# Editing an antibody Fv against the UPF0250 protein M5M_07085

The starting design was an antibody Fv, with heavy (HC) and light (LC) variable domains, modelled against the UPF0250 protein M5M_07085 from Gammaproteobacteria. Every structure here was predicted, and every binding outcome was computed from those structures rather than measured.

Target sequence: MSNQEPPKIEFPCENYPVKIMGDAGDELHALVVEVMERHVDGFHTGLISVRDSSKGRFQSLTVMITATGEDQLQAIFQDLKKNPVVRMVL

Starting design: VH: EVQLVQSGAEVKKPGSSVKVSCKASGYTFSDYDLSWVRQAPGQGLEWMGEINIEAGKTYYAQKFQGRVTITADESTSTAYMELSSLRSEDTAVYYCARLHEWLAYYFAYWGQGTLVTVSS VL: NFMLTQPHSVSESPGKTVTISCTRSSGSIDPDDVQWYQQRPGSAPTTVIYRASYRSSGVPDRFSGSIDSSSNSASLTISGLKTEDEADYYCQSFDTDTLDYVFGGGTKLTVL

In silico complex, binder last:
């Protein structure tokens, strides 16, 4: 049984939410800034919104970007997931 | 083509352990986490845990903490889920599953499932 | 952890419309993180809806998803029901407090 085909996205895709969840703290935020500065033209920290878990152990950072292609998104995802401070990228 | 191929069905006695394998192909194994999800007969889906293969870090659902061990062997591109202290309510189909590469918030790739039957 | 509650079963005739609800027990339902899976007997699940309202590739447009924030719920709506739509349907979200995937209890759709 084959897996279902991935969804199609038309690029450029404005207001694409990249959601990063991981250990709360400065390391997570710094990583997200570094990765987005590397891959996203026009990035600034004002594009990040932060939500803490109810007990403060974890944070969810949402970055609204204009996604320019599959290669960009894949590079962002892989760069974030390489660091163990990141638990999930959506 | 991404494929996840699991080991065959098993029949186990209560109190024993089972270890199910999931061999991945069609992608770089260490680049993506693998999750395990089970489904008891006639019941819903239940996430058990996952492994971040590159970091070697595991995460377990609270219900299974202490009974489940998830491991991976990069040399064979194979992940394993071991469930110990089996009970009859552990009878289920066990799936390995992987998220989409970048665009999806869902389990895009699933193994064929492994039926584990626990009977006295 | 929160729970996702679905009706146990629904049934309807071919050509009609059915709606399957998915209610989140605590915390606000996130429209960017509601997935719907279809599972036929003997098969692994497949995704039909992601991010609450977007259809996966190849899914007919008679499948649609929506959010009702006032009831803290998501809905999967299938119009023009066909016999091949008979399956189990699960909603799913991610719990950012515990970093767990949460599935709804599942809904058996019978097409009579």
């Amino acid at each position: 049984m084959s897996n279902q085909e991935p969804p199609k996205i038309e690029f450029p895709c404005e207001n694409y939410p990249v959601k990063i969840m991981g250990d709360a703290g400065d390391e997570l935020h710094a990583l997200v800034v570094e990765v987005m500065e590397r891959h996203v033209d026009g990035f600034h920290t004002g594009l990040i919104s932060v939500r803490d878990s109810s007990k403060g152990r974890f944070q969810s950072l949402t970055v609204m970007i204009t996604a320019t292609g599959e290669d960009q998104l894949q590079a962002i995802f892989q760069d974030l997931k390489k660091n163990p401070v990141v638990r999930m990228v959506l | 083509e991404v494929q996840l191929v699991q080991s065959g069905a098993e029949v186990k006695k209560p109190g024993s352990s089972v270890k199910v394998s999931c061999k991945a192909s069609g992608y770089t194994f260490s680049d993506y986490d693998l999750s395990w999800v089970r489904q008891a007969p006639g019941q819903g889906l239940e996430w058990m845990g996952e492994i971040n293969i590159e970091a070697g870090k595991t995460y377990y659902a609270q219900k299974f903490q202490g009974r489940v061990t998830i491991t991976a062997d990069e040399s064979t591109s194979t992940a394993y889920m071991e469930l110990s202290s089996l009970r009859s309510e552990d009878t289920a189909v066990y799936y390995c599953a992987r998220l989409h590469e970048w665009l999806a918030y869902y389990f895009a790739y699933w193994g064929q499932g492994t039926l584990v039957t626990v009977s006295s | 952890n929160f729970m996702l509650t679905q009706p146990h079963s629904v049934s309807e005739s071919p050509g009609k419309t059915v709606t399957i609800s998915c209610t989140r027990s605590s915390g606000s339902i996130d429209p960017d993180d509601v997935q719907w899976y279809q599972q036929r007997p003997g098969s692994a699940p497949t995704t039909v809806i992601y991010r609450a309202s977007y259809r996966s590739s190849g899914v007919p447009d008679r499948f649609s998803g929506s959010i009702d924030s006032s009831s803290n719920s998501a809905s999967l709506t299938i119009s023009g029901l066909k016999t091949e739509d008979e399956a189990d349907y699960y909603c799913q979200s991610f719990d950012t407090d515990t970093l767990d995937y949460v599935f709804g209890g599942g809904t058996k759709l019978t097409v009579l």

Numbering runs sequentially along each chain. Binder residues carry HC or LC, and all others belong to the target.

The third HC loop lay against P6, P7, I9 and Y16 and reached the helix bearing E70 and L73. The third LC loop covered strand residues M21, F58, R87 and M88. Salt bridges joined HC D33 to K81, HC E50 to R87 and LC D30 to K19. Each mutant was built on the best design so far, called the template, and compared with it.

## 1. HC E50W + HC W102R

HC E50 paired with R87, while HC W102 rested on E70 and L73 and made a backbone hydrogen bond to Y16. Introduced into the template, these edits produced a loss in predicted binding and were dropped.

The mutant could not be placed reliably, leaving its contacts unknown. Removing a salt bridge and putting a charge beside nonpolar L73 were both plausible costs.

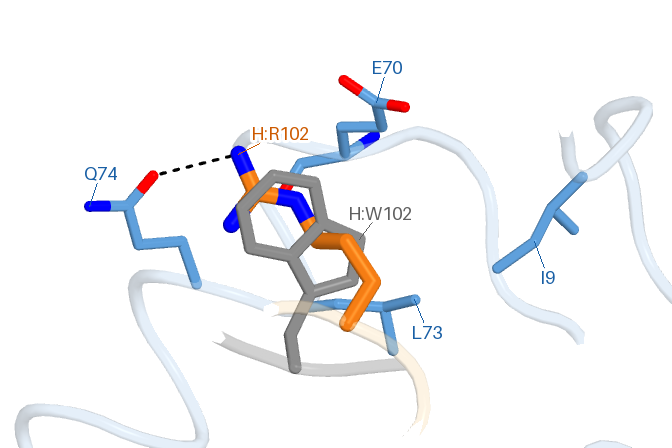
HC W102R near target I9, E70, L73 and Q74, with the old side chain gray, the new one orange and target residues blue. Here and below, any dashes link polar atoms that lie close in one sampled model; the text goes by what most predictions agree on, which may be fewer bonds.

## 2. HC K57Y + LC L99W

HC K57 only grazed D23 and P84. LC L99 lay against F58 and R87, its backbone hydrogen-bonded to the latter. According to the prediction, the pair made the binder worse at holding the target, so the template stood.

No trustworthy model of the complex emerged. Tryptophan may have been too bulky for the leucine's site, although the HC edit could also have contributed.

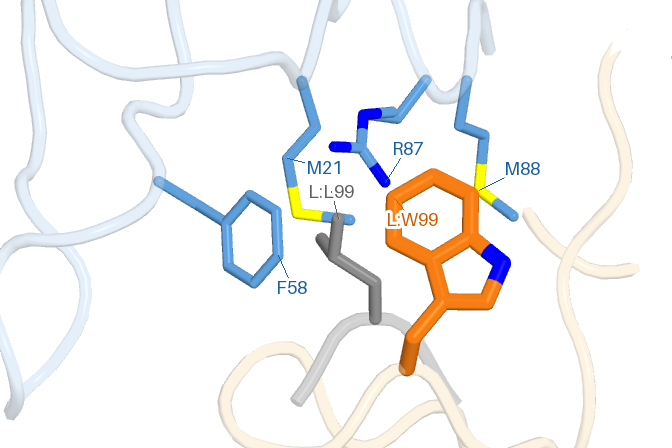
LC L99W with target M21, F58, R87 and M88.

## 3. LC P31K + LC T96D

LC P31 had no lasting contact with the target, and LC T96 touched M21. This mutant's predicted affinity was higher than the template's, and both edits were carried forward.

LC D96 stayed on M21 and formed salt bridges with K19 and R51, while LC K31 found no consistent partner. The new charge pairs may have helped, but so might a loop freed from proline's constraint.

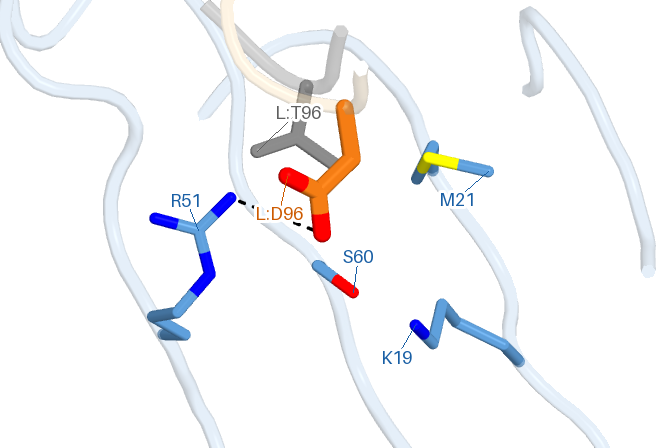
LC T96D with target K19, M21 and R51.

## 4. HC A104P + LC S56L

HC A104 sat against F77 and L90, whereas LC S56 made no persistent contact. With the template as the baseline, the edits raised computed affinity, and both were kept.

HC P104 retained the alanine's partners and LC L56 reached Q4, although HC W102 lost its backbone bond to Y16. Proline restricts backbone rotation and may have steadied the loop on this nonpolar patch. Its share could not be separated from the leucine's.

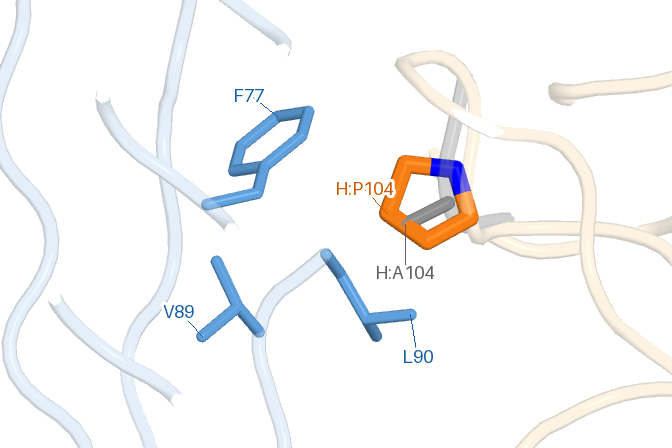
HC A104P with target F77, V89 and L90.

## 5. HC E50D + LC L99D

HC E50 formed a salt bridge with R87, and LC L99 contacted M21, F58 and R87. Changing both to aspartate impaired modelled binding, and neither edit was retained.

Both aspartates paired with R87, but LC D99 gave up the M21 contact and the backbone bond to R87. An extra charge pair was apparently poor compensation, perhaps because a carboxylate must shed water to sit among nonpolar groups.

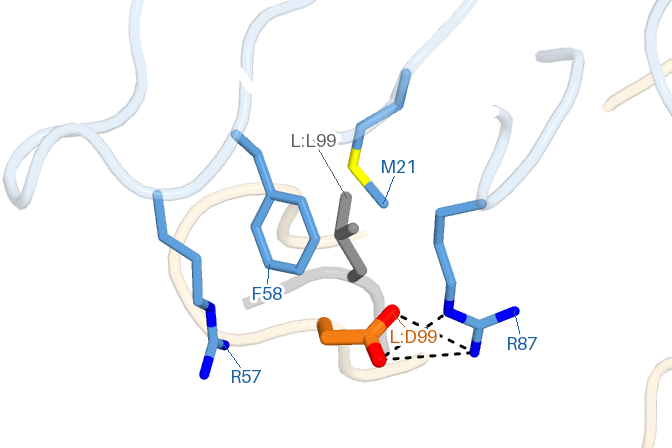
LC L99D with target M21, F58 and R87.

## 6. HC D31H + HC Y109D

HC D31 brushed Q78, and HC Y109 leaned on N3. Placed in the template, the edits produced a predicted loss in binding and were set aside.

HC H31 remained marginal at Q78, while HC D109 left N3 and scarcely reached S2. Hydrogen bonds elsewhere rearranged, with HC W102 losing one to E70. Removing the tyrosine's broad surface was a possible cause.

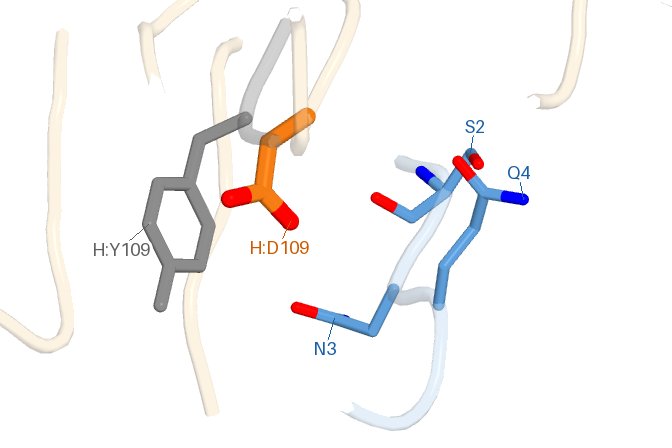
HC Y109D with target S2, N3 and Q4.

## 7. LC D96S

LC D96 held salt bridges to K19 and R51, touched M21 and made a backbone bond to R51. The prediction was that serine made the binder better at holding the target, and this mutant became the template.

LC S96 only skimmed M21, R51 and S53, and the bridge from LC D30 to K19 also disappeared. However, HC N52 and HC K57 gained hydrogen bonds to the backbones of K81 and P84, respectively, and LC K31 met R51. The local contacts did not explain the gain; a small neutral residue perhaps let the whole Fv settle more favorably.

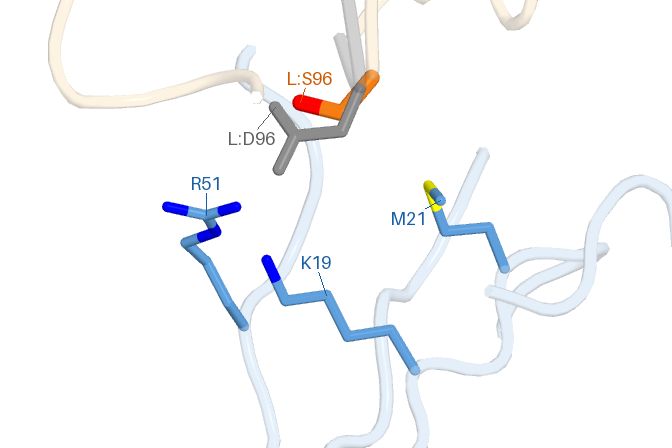
LC D96S with target K19, M21 and R51.

## 8. HC L103F + HC Y105L

HC L103 touched P7, and HC Y105 covered L90. Computed affinity was far lower for this mutant than for the template, which remained in place.

HC F103 spread across P6, P7 and I9, and HC L105 still met L90, but HC W102 lost its I9 contact and its bond to E70. The phenylalanine may have crowded the neighboring tryptophan, while the leucine offered less surface than tyrosine.

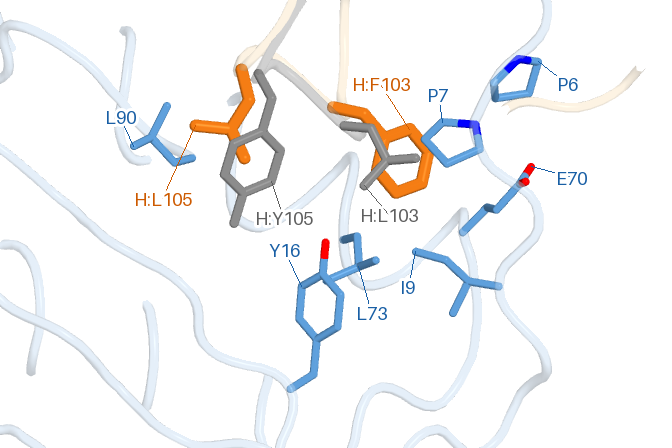
HC L103F + HC Y105L with target P6, P7, I9, E70 and L90.

## 9. HC A55S + LC L99F

HC A55 rested on P84, and LC L99 nestled among M21, G22, F58 and R87. Relative to the template, the edits sharply lowered predicted affinity and were discarded.

HC S55 no longer held P84, while LC F99 kept all the leucine's partners. A polar hydroxyl may have suited the proline ring poorly, or the rigid phenyl group may have fitted the same neighbors less comfortably.

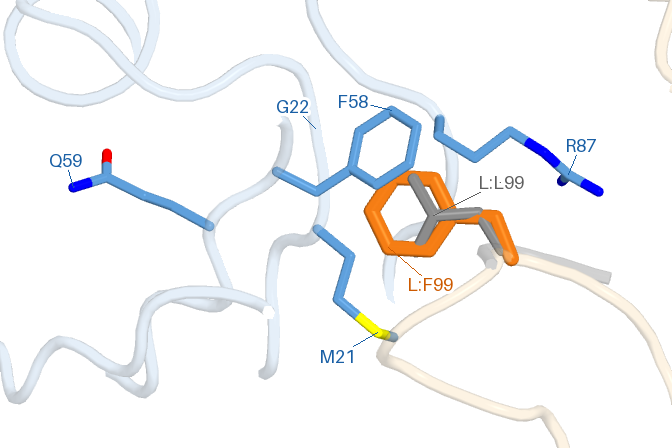
LC L99F with target M21, G22, F58 and R87.

## 10. HC W102Y + LC L56P

HC W102 spanned P6, I9, E70, L73, Q74 and F77 and hydrogen-bonded to E70. LC L56 touched Q4. What followed from editing both was a severe impairment of predicted binding, so the template was unchanged.

HC Y102 kept the E70 bond but reached only E70, L73 and Q74, and LC P56 let go of Q4. The smaller ring probably could not bridge the helix and the N-terminal loop, though its effect was not isolated.

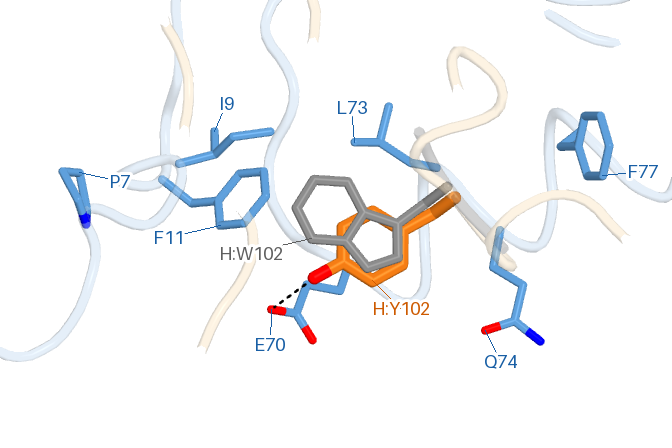
HC W102Y with target I9, E70, L73, Q74 and F77.

## 11. LC D97W + LC L99I

LC D97 hydrogen-bonded to the backbone of S54, and LC L99 occupied its site beside M21, G22, F58 and R87. In the template, these edits produced a large loss in computed binding and were not kept.

LC W97 lay on S54 and K55 without that bond, and LC I99 exchanged G22 for M88. The missing polar link, or isoleucine's branching close to the backbone, may have unsettled the loop.

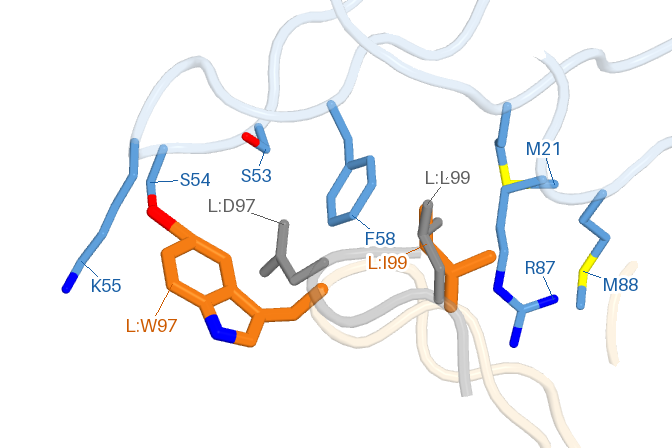
LC D97W + LC L99I with target M21, S54, K55, F58, R87 and M88.

## 12. HC Y109T + LC R51Y

HC Y109 contacted N3, while LC R51 was just within reach of P17. According to the prediction, the edits made the binder much worse at holding the target, and both were rejected.

The modelled placement was too uncertain to supply an explanation. As in mutant 6, loss of the HC Y109 ring accompanied a decline, but again alongside another edit.

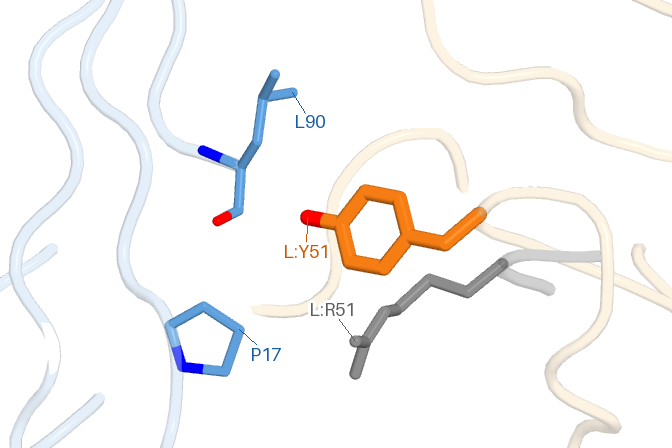
LC R51Y with target P17 and L90.

## 13. LC K31R + LC L56Y

LC K31 lay against target R51, and LC L56 against Q4. The mutant's expected affinity was far below the template's, and it went no further.

LC Y56 stretched along Q4 through P7 and bonded to the backbone of E5. LC R31 put positive charge near target R51, and HC W102 lost its E70 bond. Repulsion was at best a partial explanation, since lysine is also positive; the larger side chains may instead have disturbed the fit elsewhere.

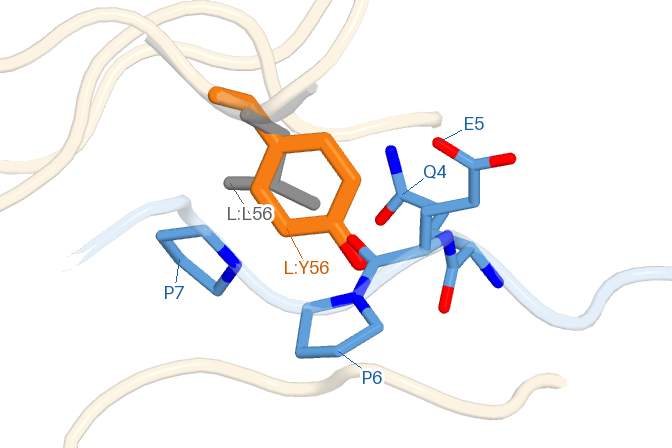
LC L56Y with target Q4, E5, P6 and P7.

## 14. HC H100I + HC E101Y

HC H100 touched P6, and HC E101 touched Q74. Against the template baseline, the pair greatly lowered modelled affinity and was dropped.

HC I100 stayed on P6, while HC Y101 moved along the helix to F77, Q78 and K81. HC W102 regained its backbone bond to Y16 but lost the bond to E70, and HC Y32 lost one to Q78. The added ring may have won its contacts at its neighbors' expense.

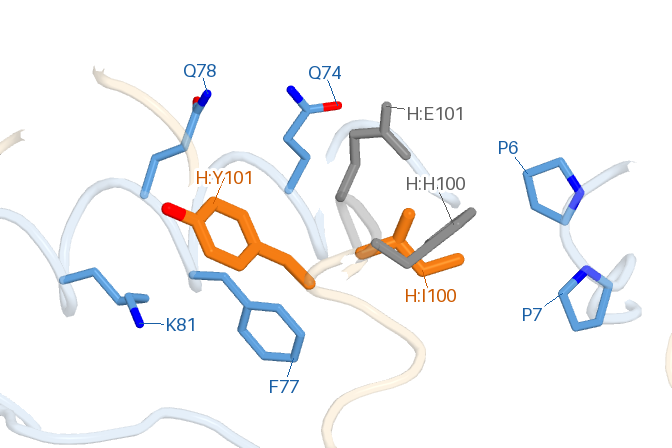
HC H100I + HC E101Y with target P6, Q74, F77, Q78 and K81.

## 15. LC D97N + LC T98K

LC D97 bonded to the S54 backbone, and LC T98 made glancing contact with F58. The two edits brought a marked impairment of predicted binding, leaving the template as it was.

LC N97 bonded to both the backbone and side chain of S54, while LC K98 had no stable partner. These contacts hardly accounted for so large a loss. Making the loop more positive near target K55 and R87 was one possible cause.

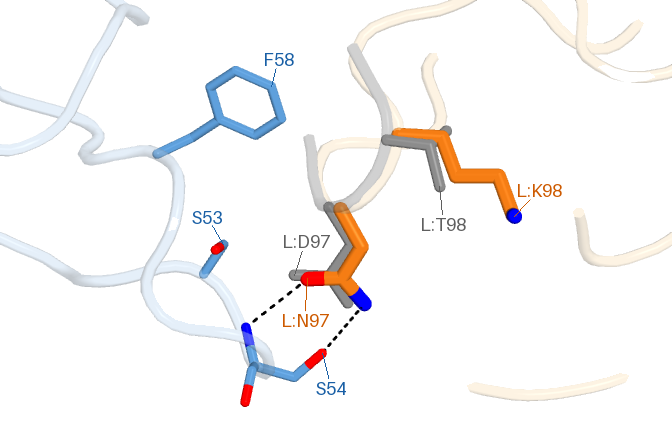
LC D97N + LC T98K with target S53, S54 and F58.

## 16. HC Y105L

HC Y105, which rested on L90, was now edited alone. Introduced into the template, leucine produced a loss in computed binding and was not adopted.

HC L105 still touched L90, suggesting that tyrosine's flat ring or hydroxyl supplied something leucine could not. The decline was smaller than in mutant 8, implying that HC L103F had added to the cost there.

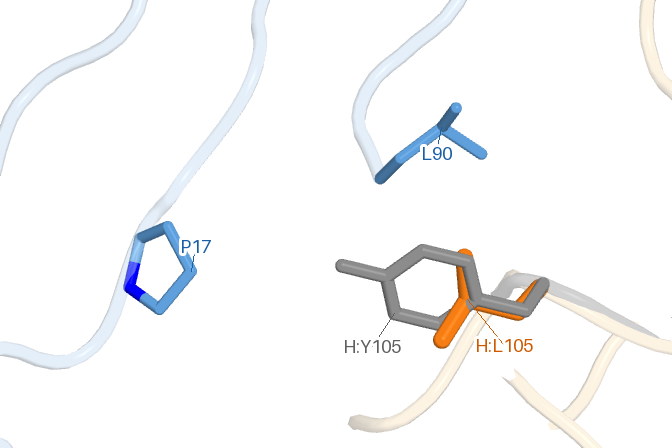
HC Y105L with target P17 and L90.

## 17. HC Y59F

HC Y59 lay against R87, and this edit removed only its hydroxyl. The binder was predicted to be worse at holding the target, so tyrosine stayed.

HC F59 preserved the R87 contact, and no lost hydrogen bond explained the result. The hydroxyl perhaps suited the polar surroundings of the arginine.

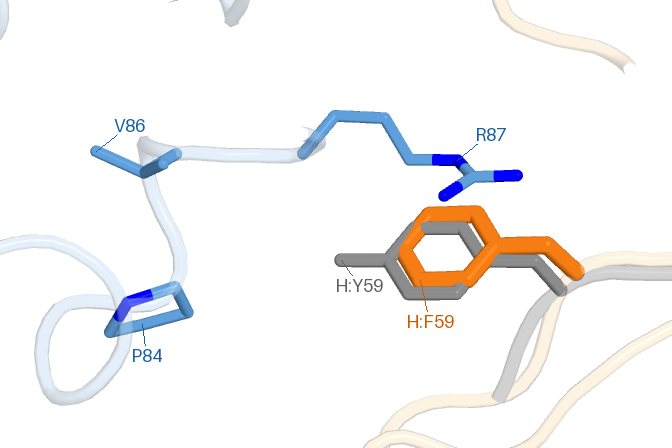
HC Y59F with target P84, V86 and R87.

## 18. LC D33Y + LC L56P

LC D33 formed a salt bridge with K19, and LC L56 touched Q4. Predicted affinity was higher for the mutant than for the template, and both edits were kept.

The Fv shifted on the target. LC Y33 lay across K19 and L90, while LC P56 had no regular contact. HC P104 gained V89 and HC Y105 bonded to Y16, although HC W102 left I9. Tyrosine can cover both a leucine and the hydrocarbon stem of a lysine, which may have favored the new seating, but the proline could also have contributed.

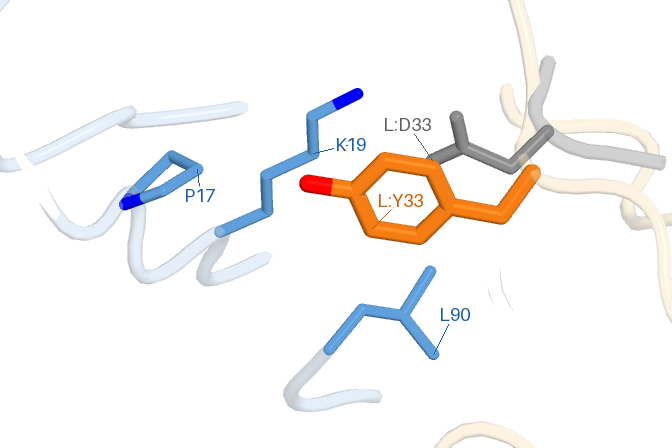
LC D33Y with target P17, K19 and L90.

## The resulting design and the target's preferences

Mutant 18 was the best overall, with a confidently modelled interface and far better predicted binding than the start. It differed from the start by HC A104P + LC P31K + LC D33Y + LC S56P + LC T96S.

Final design: VH: EVQLVQSGAEVKKPGSSVKVSCKASGYTFSDYDLSWVRQAPGQGLEWMGEINIEAGKTYYAQKFQGRVTITADESTSTAYMELSSLRSEDTAVYYCARLHEWLPYYFAYWGQGTLVTVSS VL: NFMLTQPHSVSESPGKTVTISCTRSSGSIDKDYVQWYQQRPGSAPTTVIYRASYRPSGVPDRFSGSIDSSSNSASLTISGLKTEDEADYYCQSFDSDTLDYVFGGGTKLTVL

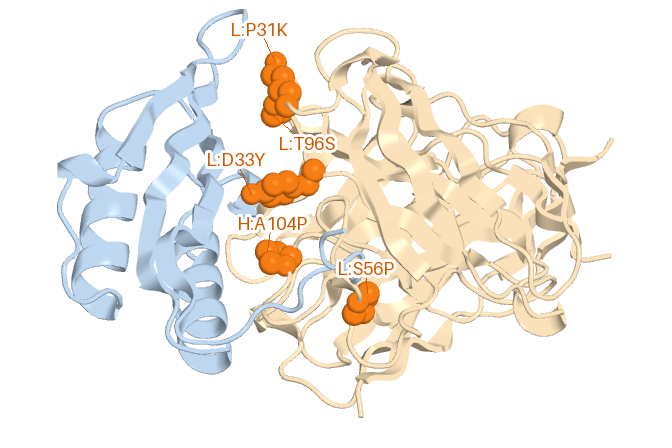
The whole final complex, with the target pale blue, the binder pale orange and side chains that differ from the start as orange spheres.

The predictions favored a closely fitted, largely nonpolar center: tryptophan at HC 102 against F11 and the E70 to Q74 helix, proline at HC 104 on F77, V89 and L90, tyrosines at HC 105 and LC 33 around L90, and leucine at LC 99 among M21, F58 and R87. Around it, the best design kept acids at HC 33 and HC 50 facing K81 and R87, tyrosine at HC 59 beside R87, and a small neutral serine at LC 96. Only the preferences at HC 59, HC 105 and LC 96 rested on single edits.

The predictions disfavored every mutant that replaced HC W102, HC Y109 or LC L99, as well as those adding aromatic bulk at HC 101 or HC 103 or making LC 97 and LC 98 more positive. Extra contacts and salt bridges were unreliable guides: predicted binding to this target seemed to depend more on how well each side chain let the rest of the interface sit.